# Reading a Nanobody Interface on a DUF5615 Domain Protein

The surface covered here is a mostly nonpolar patch, built from two helical stretches of the target and the loops beside them, with a few acidic side chains among the greasy ones. The target is a DUF5615 domain-containing protein from Pseudomonadota, and the binder is a nanobody.

Target sequence: MKILVDEDSQARKQLDVLRGAGHDVVSIAELDRNGSLDPEVFVLAQSSQRVLLTHNVADFHALALACPGHHGVIAIYRDGDPRKNMNYRDIGRAVSKLEASGVLISGQFHVLNHWR

Starting nanobody sequence: QVQLQESGGGLVQAGGSLRLSCAASGTISIYDLMGWYRQAPGKEREFVATITYRGLTNYADSVKGRFTISRDNAKNTVYLQMNSLKPEDTAVYYCAVLRLLGGPRMYWGQGTQVTVSS

Here is the predicted structure of the unmutated complex.
């Protein structure tokens, strides 16, 4: 999967796990775009033909609904109890499960937590 | 609150050009996404182009290379330059703003008719 990883999700270990699983991954920092606003991140993902991976659910849900020409948004909810959050490996496995399921990703908004 | 007024629509021959304008009254923030959508008779409203406050753009595949979205932040105005027009571009064109701050909300203009004759 070709993935753009949002600034809130771009820890080095997360990128390593996703790349180790065979995904083509680029982060906002690697594009020299740290400090980009959510509409800018969304447009960058679309123009680079990448699925967006993010922890910012509300903004990207709204952007995805308003702009259906995107390549997919994969959003991750954070729990109030951090022990319940997916770790880097959990996220990597969930992304791979979502891809392997054969569900449509382009133009869709997916909650990654459902794939853990 | 944002109000949007489109202008520049009309009748044009196939292969011709039009430039649409959308003036926004009220405050447009750096967090807002502006764009153009269109609706042909009997079809759903479809995405045409978007532009961020800082000028990042995206286009529907059907208009890439023919249409150009731009903006003038000093005038709170967004433009759509439409070249090489085809009859299938015939639609009502809507300007829109997606406001993210304070809960996501979509604001629409009233639309301007574009008719491309063969």
């Amino acid at each position: 999967m070709k993935i753009l990883v949002d600034e809130d999700s771009q820890a080095r270990k997360q990128l390593d796990v996703l790349r180790g699983a065979g995904h083509d991954v680029v982060s906002i920092a690697e594009l020299d775009r740290n400090g980009s606003l959510d509409p800018e991140v969304f447009v960058l993902a679309q123009s680079s033909q990448r699925v967006l991976l993010t922890h910012n659910v509300a903004d990207f849900h709204a952007l995805a609904l308003a702009c259906p020409g995107h390549h997919g948004v994969i959003a991750i909810y954070r729990d109030g109890d951090p022990r319940k959050n997916m770790n880097y490996r959990d996220i990597g496995r969930a992304v791979s499960k979502l891809e392997a399921s054969g569900v449509l990703i382009s133009g869709q908004f997916h909650v990654l937590n459902h794939w853990r | 609150q944002v109000q949007l007024q489109e202008s520049g629509g009309g009748l044009v021959q196939a292969g011709g050009s039009l430039r649409l304008s959308c003036a926004a009254s009220g405050t447009i923030s750096i967090y807002d996404l502006m764009g153009w959508y269109r609706q042909a008779p009997g079809k759903e409203r479809e995405f045409v182009a978007t532009i961020t406050y800082r000028g990042l753009t995206n286009y529907a595949d059907s208009v890439k290379g023919r249409f150009t979205i731009s903006r003038d932040n000093a005038k709170n105005t967004v433009y759509l330059q439409m070249n090489s027009l085809k009859p299938e571009d015939t639609a009502v064109y809507y300007c829109a703003v997606l406001r993210l701050l304070g809960g996501p909300r979509m604001y629409w203009g009233q639309g301007t008719q574009v008719t491309v004759s063969s």

Residues are counted sequentially along each chain as shown, not by an antibody numbering scheme. On the target, the first helical stretch supplies P39, E40, V43, L44 and Q46, and the second A58, D59, A62, L63 and A66. Loop residues L37, C67 and P68 lie alongside.

In the starting nanobody, CDR1 places I30 and Y31 on the target's L37 and L33 on P39. CDR2 places T52 and L56 over E40 and V43, pairs R54 with E40, and hydrogen-bonds N58 to Q46. CDR3 sets L98, L100, P104 and M106 mainly against the second helical stretch. Framework residue Y37 hydrogen-bonds to the backbone of A66.

Every structure and every outcome below is computed; nothing has been measured in the laboratory. Each candidate carries one mutation and is compared with the reference, the best design so far. The starting nanobody is the first reference.

## 1. Position 54, CDR2

The mutation is R to L at position 54. In the reference, R54 forms a salt bridge with the target's E40. Can a nonpolar side chain of moderate size take over?

Result: predicted affinity is far lower, and the reference stays. L54 has no dependable contacts to report, because the model no longer places the nanobody with confidence. The likely reason is charge: leucine cannot pair with the acidic E40.

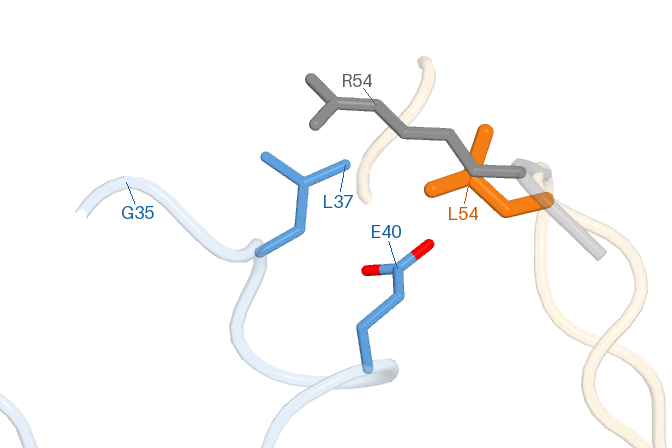
Close-up of R to L at position 54, with the old side chain gray, the new one orange and the target's G35, L37 and E40 blue. Each close-up shows one of several predicted models, with close polar atoms joined by dashes; only those that persist from model to model count as bonds in the text.

## 2. Position 30, CDR1

The mutation is I to R at position 30. I30 rests on the target's L37, a nonpolar pairing. What does a long, positively charged side chain do there?

Result: predicted affinity is higher, and the candidate with R30 becomes the reference. R30 still lies against L37. Elsewhere, F47 and T50 now meet C67 and R54 adds packing on E40, while T52 loses V43, L56 loses L44 and N58 loses its packing on Q46. Perhaps arginine's carbon chain covers L37 while its charge stays in water, but the contacts do not settle the matter.

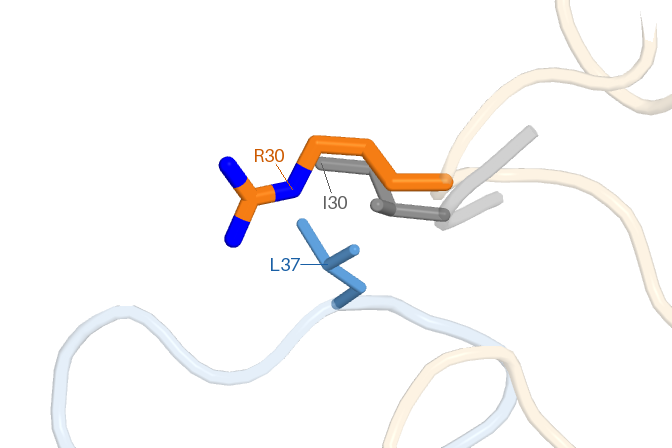
Close-up of I to R at position 30, with the target's L37.

## 3. Position 104, CDR3

The mutation is P to S at position 104. P104 sits against A58 and A62 on the target's second helical stretch. Does a smaller, polar residue serve as well?

Result: predicted affinity is lower, so the reference is unchanged. S104 keeps only a faint touch on A62. F47 and T50 lose C67, although Y37, T52 and N58 gain packing on A66, V43 and Q46. A plausible reading is that polar serine is a poorer match than proline for an alanine-lined surface.

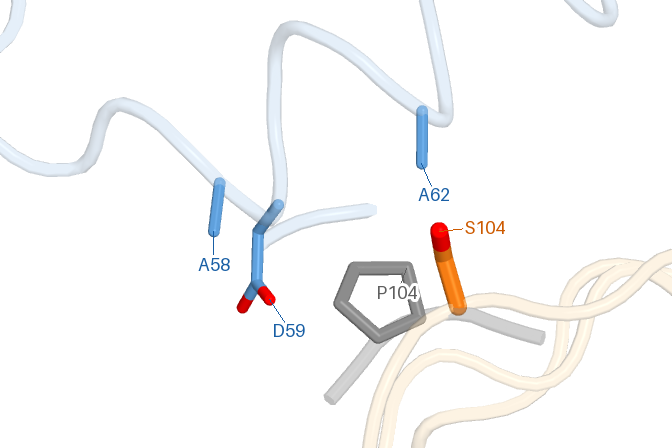
Close-up of P to S at position 104, with the target's A58, D59 and A62.

## 4. Position 31, CDR1

The mutation is Y to T at position 31. Y31 lies on the target's L37, next to R30. How much does the large aromatic ring matter?

Result: predicted affinity is essentially unchanged, and the reference is kept. T31 still meets L37, but R30 no longer does. The inference is that a large ring is not required here, since a much smaller side chain does about equally well.

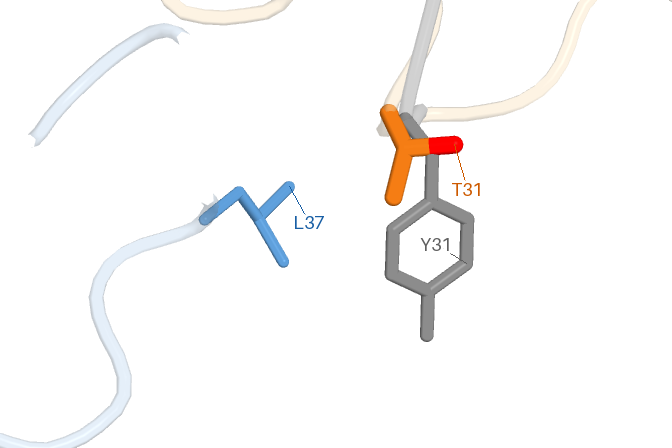
Close-up of Y to T at position 31, with the target's L37.

## 5. Position 98, CDR3

The mutation is L to V at position 98. L98 packs against A62 and L63 of the target. Is a slightly shorter nonpolar side chain a fair substitute?

Result: predicted affinity is far lower; the reference stands. V98 touches A66 instead. The surroundings shift too: F47 loses C67 and P68, and T50 loses C67, while T52, L56 and N58 gain V43, L44 and Q46. Valine is just as nonpolar, so its smaller size probably leaves the original contacts unfilled.

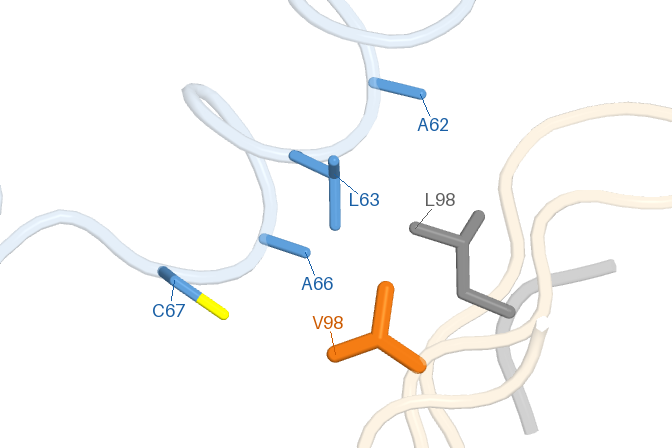
Close-up of L to V at position 98, with the target's A62, L63, A66 and C67.

## 6. Position 52, CDR2

The mutation is T to H at position 52. T52 packs on P39 and E40 of the target. Could a larger ring that can also hydrogen-bond do more in this spot?

Result: predicted affinity is far lower, and the reference does not change. No trustworthy placement of the nanobody emerges, so H52 cannot be assigned contacts. Histidine's extra bulk may simply not fit where compact threonine does.

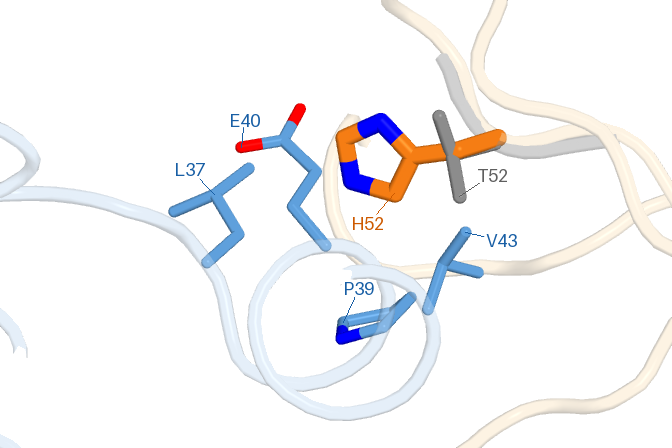
Close-up of T to H at position 52, the candidate laid onto the earlier design's pose, with the target's L37, P39, E40 and V43.

## 7. Position 56, CDR2

The mutation is L to D at position 56. L56 lies across E40 and V43 of the target. What follows when this nonpolar side chain becomes a negatively charged one?

Result: the candidate falls well behind the reference, with predicted affinity far lower. The modelled complex loses its confident arrangement, leaving no contacts to interpret. Aspartate would bring negative charge near the acidic E40 and offer nothing nonpolar to V43, which probably explains the loss.

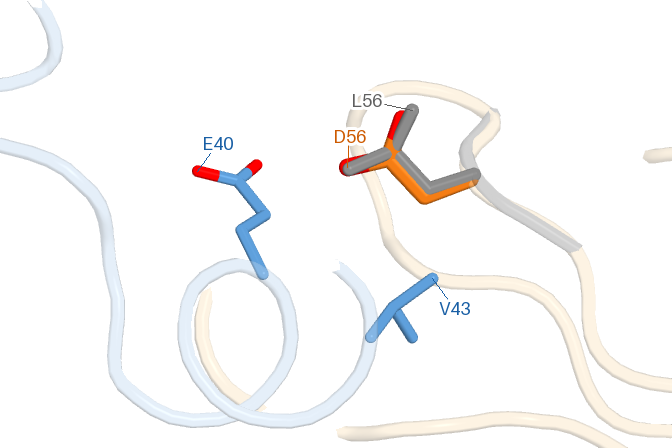
Close-up of L to D at position 56, the candidate laid onto the earlier design's pose, with the target's E40 and V43.

## 8. Position 100, CDR3

The mutation is L to V at position 100. L100 reaches P39 and D59, one on each helical stretch of the target. Will valine, one carbon shorter, still do the job?

Result: predicted affinity is far lower, and the reference remains. V100 meets L63 but neither P39 nor D59. F47 and T50 lose their loop contacts at C67 and P68, while T52, N58 and L98 gain V43, Q46 and A66. The shorter side chain probably cannot cover the same ground.

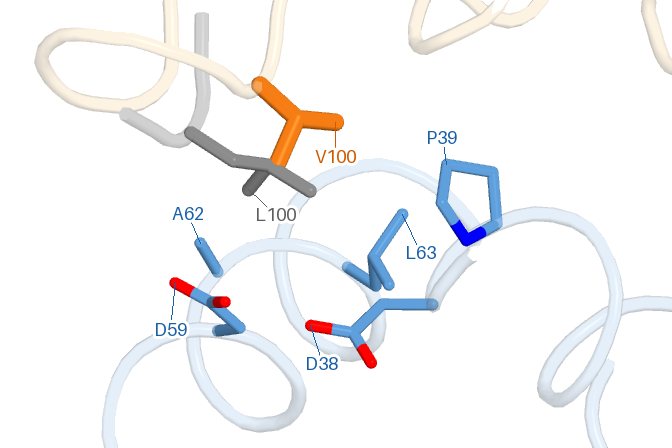
Close-up of L to V at position 100, with the target's D38, P39, D59, A62 and L63.

## 9. Position 31, CDR1

The mutation is Y to S at position 31, where Y31 again lies on the target's L37. What if the side chain shrinks to a small polar one?

Result: predicted affinity is higher, and the candidate becomes the reference, now carrying R30 and S31. S31 makes only slight contact with L37 and P39, and R30 drops its own packing on L37. The contacts do not explain a gain, though they fit the idea that bulk at this position is dispensable.

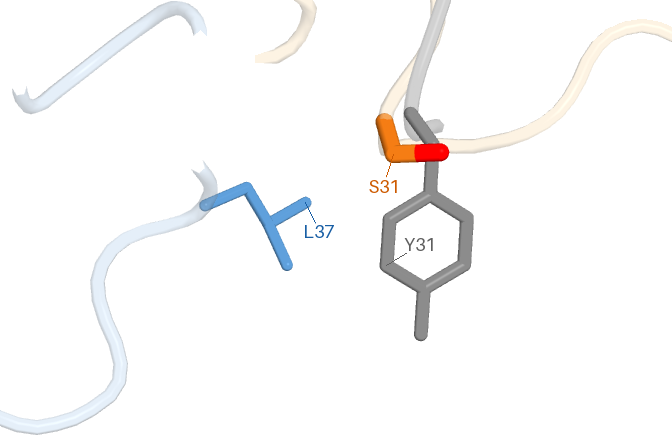
Close-up of Y to S at position 31, with the target's L37.

## 10. Position 33, CDR1

The mutation is L to W at position 33. L33 only grazes P39, L63 and C67 of the target. Would a much larger aromatic side chain make better use of the place?

Result: predicted affinity is lower, so the reference holds. W33 does pack on P39, F42, V43, L63 and C67, and L56 gains L44, but T50 loses C67. The added contact may come at the price of crowding its neighbors.

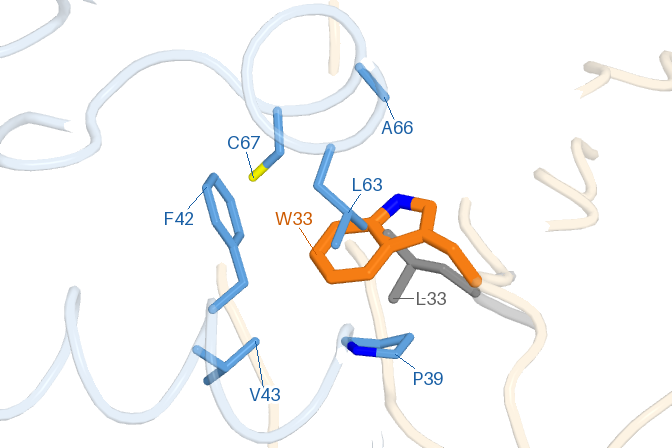
Close-up of L to W at position 33, with the target's P39, F42, V43, L63, A66 and C67.

## 11. Position 100, CDR3

The mutation is L to S at position 100. L100 still packs on P39 and D59 of the target. Can a small polar residue stand in for it?

Result: predicted affinity is far lower, and the reference is retained. The computed complex is too uncertain to give S100 any contacts. Serine lacks the nonpolar bulk that leucine offers P39, a likely cause of the loss.

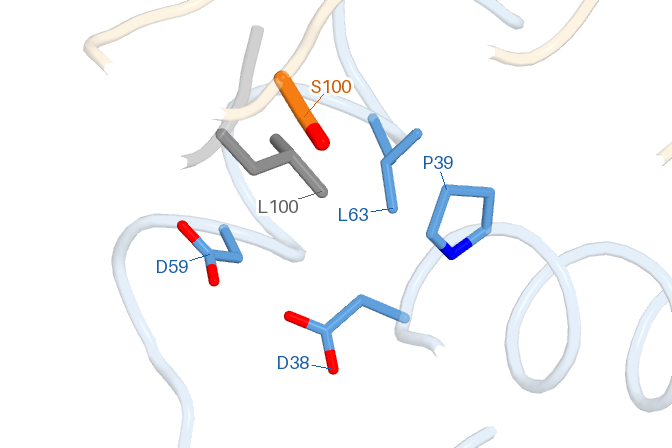
Close-up of L to S at position 100, with the target's D38, P39, D59 and L63.

## 12. Position 52, CDR2

The mutation is T to H at position 52, seen before but now made alongside S31. T52 again packs on P39 and E40 of the target. Does the changed CDR1 make histidine acceptable?

Result: it does not; predicted affinity is far lower once more, and the reference stays in place. As before, the model offers no reliable position for H52. Excess size remains a reasonable explanation.

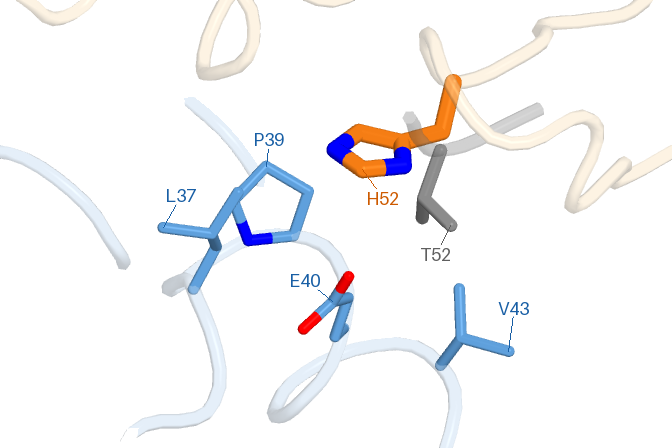
Close-up of T to H at position 52, with the target's L37, P39, E40 and V43.

## 13. Position 104, CDR3

The mutation is P to H at position 104. P104 packs on A58 and A62 of the target, with the acidic D59 close by. Can histidine add a polar contact without giving up the packing?

Result: predicted affinity is lower, and the reference is not replaced. H104 keeps A58 and A62, packs on D59 and hydrogen-bonds to it. The added bond evidently does not compensate in the prediction; placing a polar ring against the alanines may cost more than it returns.

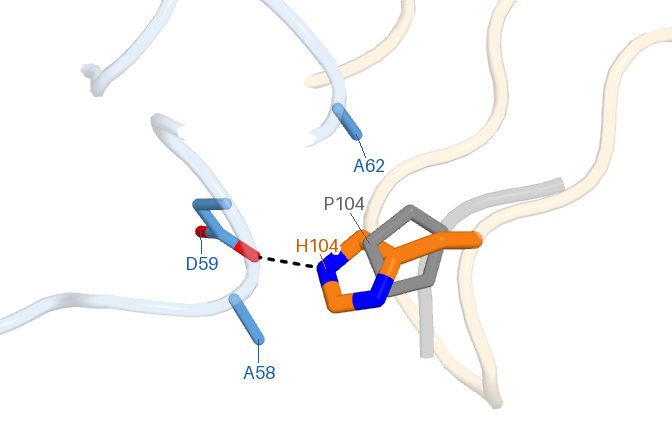
Close-up of P to H at position 104, with the target's A58, D59 and A62.

## 14. Position 100, CDR3

The mutation is L to I at position 100. L100 touches P39 and D59 of the target. Isoleucine has the same number of carbons, branched differently. Is size alone enough?

Result: predicted affinity is far lower, and the reference survives. I100 packs on D59 and L63 but loses P39. L56 gains L44, T50 loses C67 and P104 loses A58. With size and polarity matched, the shape of the side chain is the probable difference.

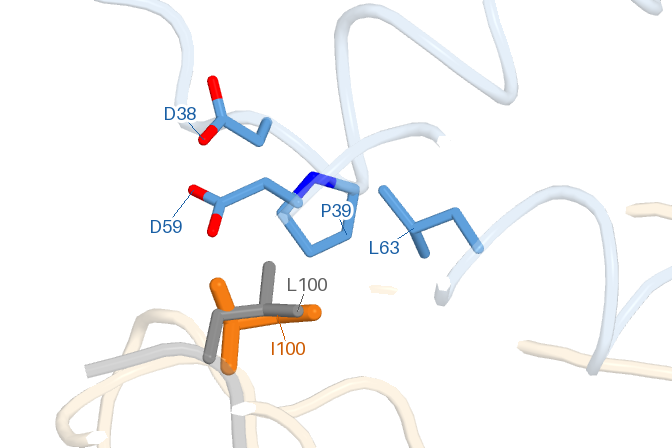
Close-up of L to I at position 100, with the target's D38, P39, D59 and L63.

## 15. Position 33, CDR1

The mutation is L to D at position 33. L33 lightly touches P39, L63 and C67 of the target. Does so light a contact leave room for a charge?

Result: predicted affinity is far lower, and the reference carries on. The model gives no confident pose, so D33 has no contacts to describe. A negative charge beside largely nonpolar neighbors is probably unfavorable.

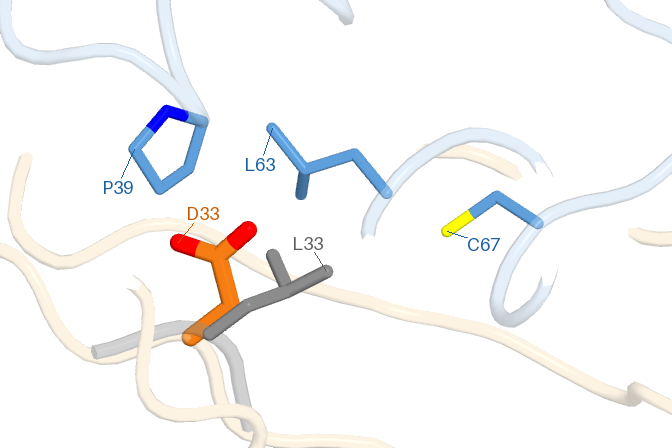
Close-up of L to D at position 33, the candidate laid onto the earlier design's pose, with the target's P39, L63 and C67.

## 16. Position 52, CDR2

The mutation is T to S at position 52. T52 packs on P39 and E40 of the target. Serine keeps the hydroxyl and drops a methyl group. Does that methyl matter?

Result: predicted affinity is far lower, leaving the reference as it was. S52 makes only marginal contact with P39 and E40. The missing methyl is the likely reason, since it is the only chemical difference between the two side chains.

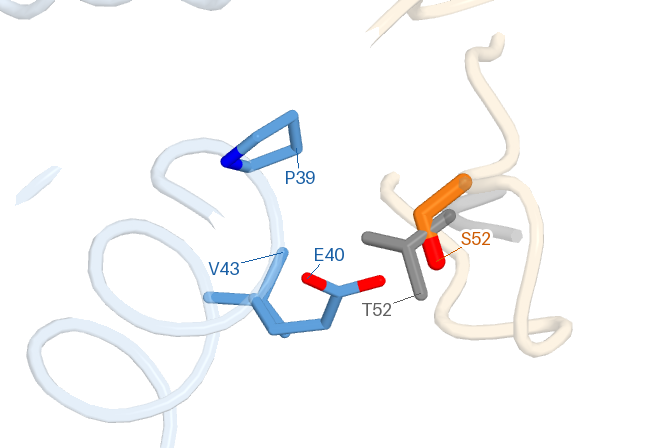
Close-up of T to S at position 52, with the target's P39, E40 and V43.

## 17. Position 58, CDR2

The mutation is N to F at position 58. N58 hydrogen-bonds to Q46 of the target. What happens if that polar contact is exchanged for an aromatic ring?

Result: predicted affinity is higher, and the candidate becomes the reference, with R30, S31 and F58. F58 packs on V43, Q46 and C67; T52 regains V43, while P104 loses A58. The broad nonpolar ring probably suits this part of the surface better than a single hydrogen bond.

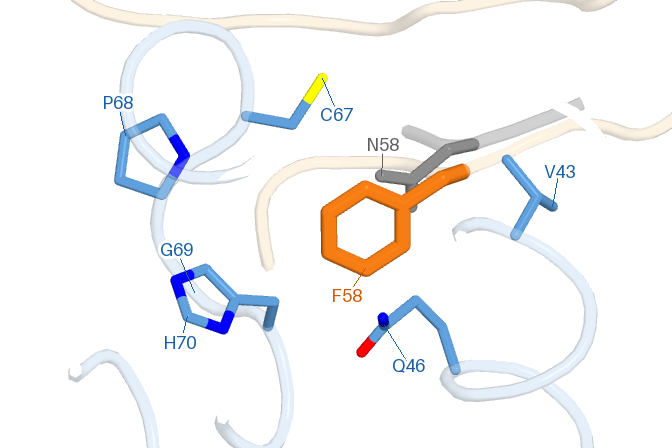
Close-up of N to F at position 58, with the target's V43, Q46, C67, P68, G69 and H70.

## 18. Position 52, CDR2

The mutation is T to W at position 52. T52 now packs on P39, E40 and V43 of the target, near F58. Can a second large aromatic ring be accommodated?

Result: predicted affinity is far lower, and the reference is kept. W52 packs on L37, P39 and E40 but misses V43. R54 loses its packing on E40 and F58 loses V43, despite new contacts from L33, F58 and P104 to L63, P68 and A58. The large ring probably displaces its neighbors.

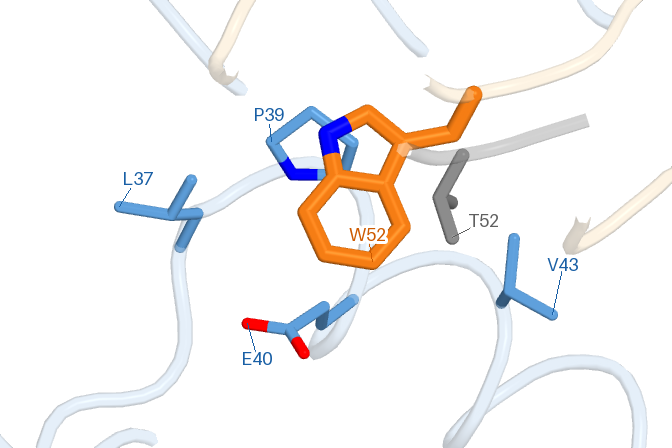
Close-up of T to W at position 52, with the target's L37, P39, E40 and V43.

## 19. Position 56, CDR2

The mutation is L to F at position 56. L56 packs on E40, V43 and L44 of the target. Does an aromatic ring improve on leucine here?

Result: predicted affinity is lower, and the reference stays. F56 holds E40 and V43 but loses L44. A rigid, flat ring may fill this space less well than flexible leucine.

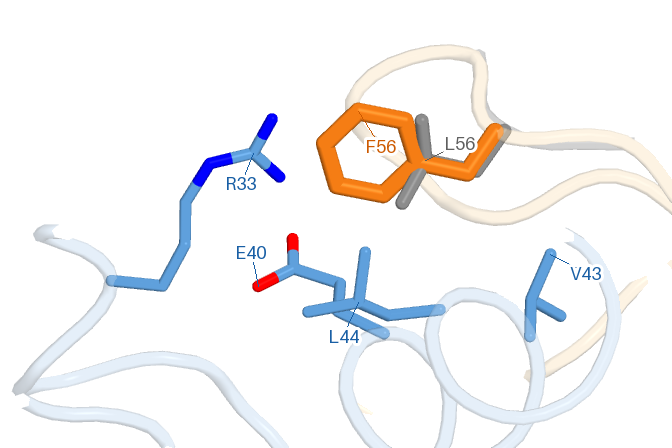
Close-up of L to F at position 56, with the target's R33, E40, V43 and L44.

## The best design and what this target wants

The overall best design is the reference from section 17, with R30, S31 and F58. Its predicted affinity is far higher than that of the starting nanobody, and its modelled interface is confident.

Final nanobody sequence: QVQLQESGGGLVQAGGSLRLSCAASGTISRSDLMGWYRQAPGKEREFVATITYRGLTFYADSVKGRFTISRDNAKNTVYLQMNSLKPEDTAVYYCAVLRLLGGPRMYWGQGTQVTVSS

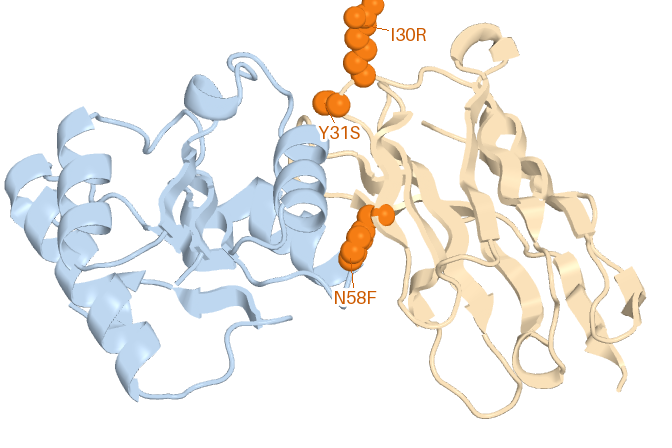
The whole final complex, with the target pale blue, the binder pale orange and the side chains that differ from the start shown as orange spheres.

The predictions favor a nonpolar interface anchored by one charge pair. In CDR2, they favor a positive side chain at position 54 to meet the target's E40; leucine, the only replacement tried, is far worse. Position 52 favors threonine: serine is too slight, and histidine and tryptophan probably too large. Position 56 favors leucine, with phenylalanine worse and aspartate far worse. At position 58, an aromatic ring over V43, Q46 and C67 is favored over asparagine's hydrogen bond.

In CDR3, leucine is favored at both 98 and 100. Valine fails at each in the predictions, and at 100 isoleucine and serine do too, so nonpolar character alone is not enough. Proline is favored at 104 over serine and histidine, even though histidine gains a hydrogen bond.

CDR1 is more mixed. Position 33 favors leucine over tryptophan and, by a wider margin, aspartate. Position 31 tolerates threonine and favors serine, so a large ring is not needed. Arginine is favored over isoleucine at 30, but its contact with L37 disappears in the final design, and the reason for its benefit remains open.

What to avoid, on these predictions, is negative charge at 33 or 56, trimming the leucines of CDR3, and bulk at 52. New contacts are also a poor guide by themselves: W33 and H104 both gain them, yet each is predicted to bind less well.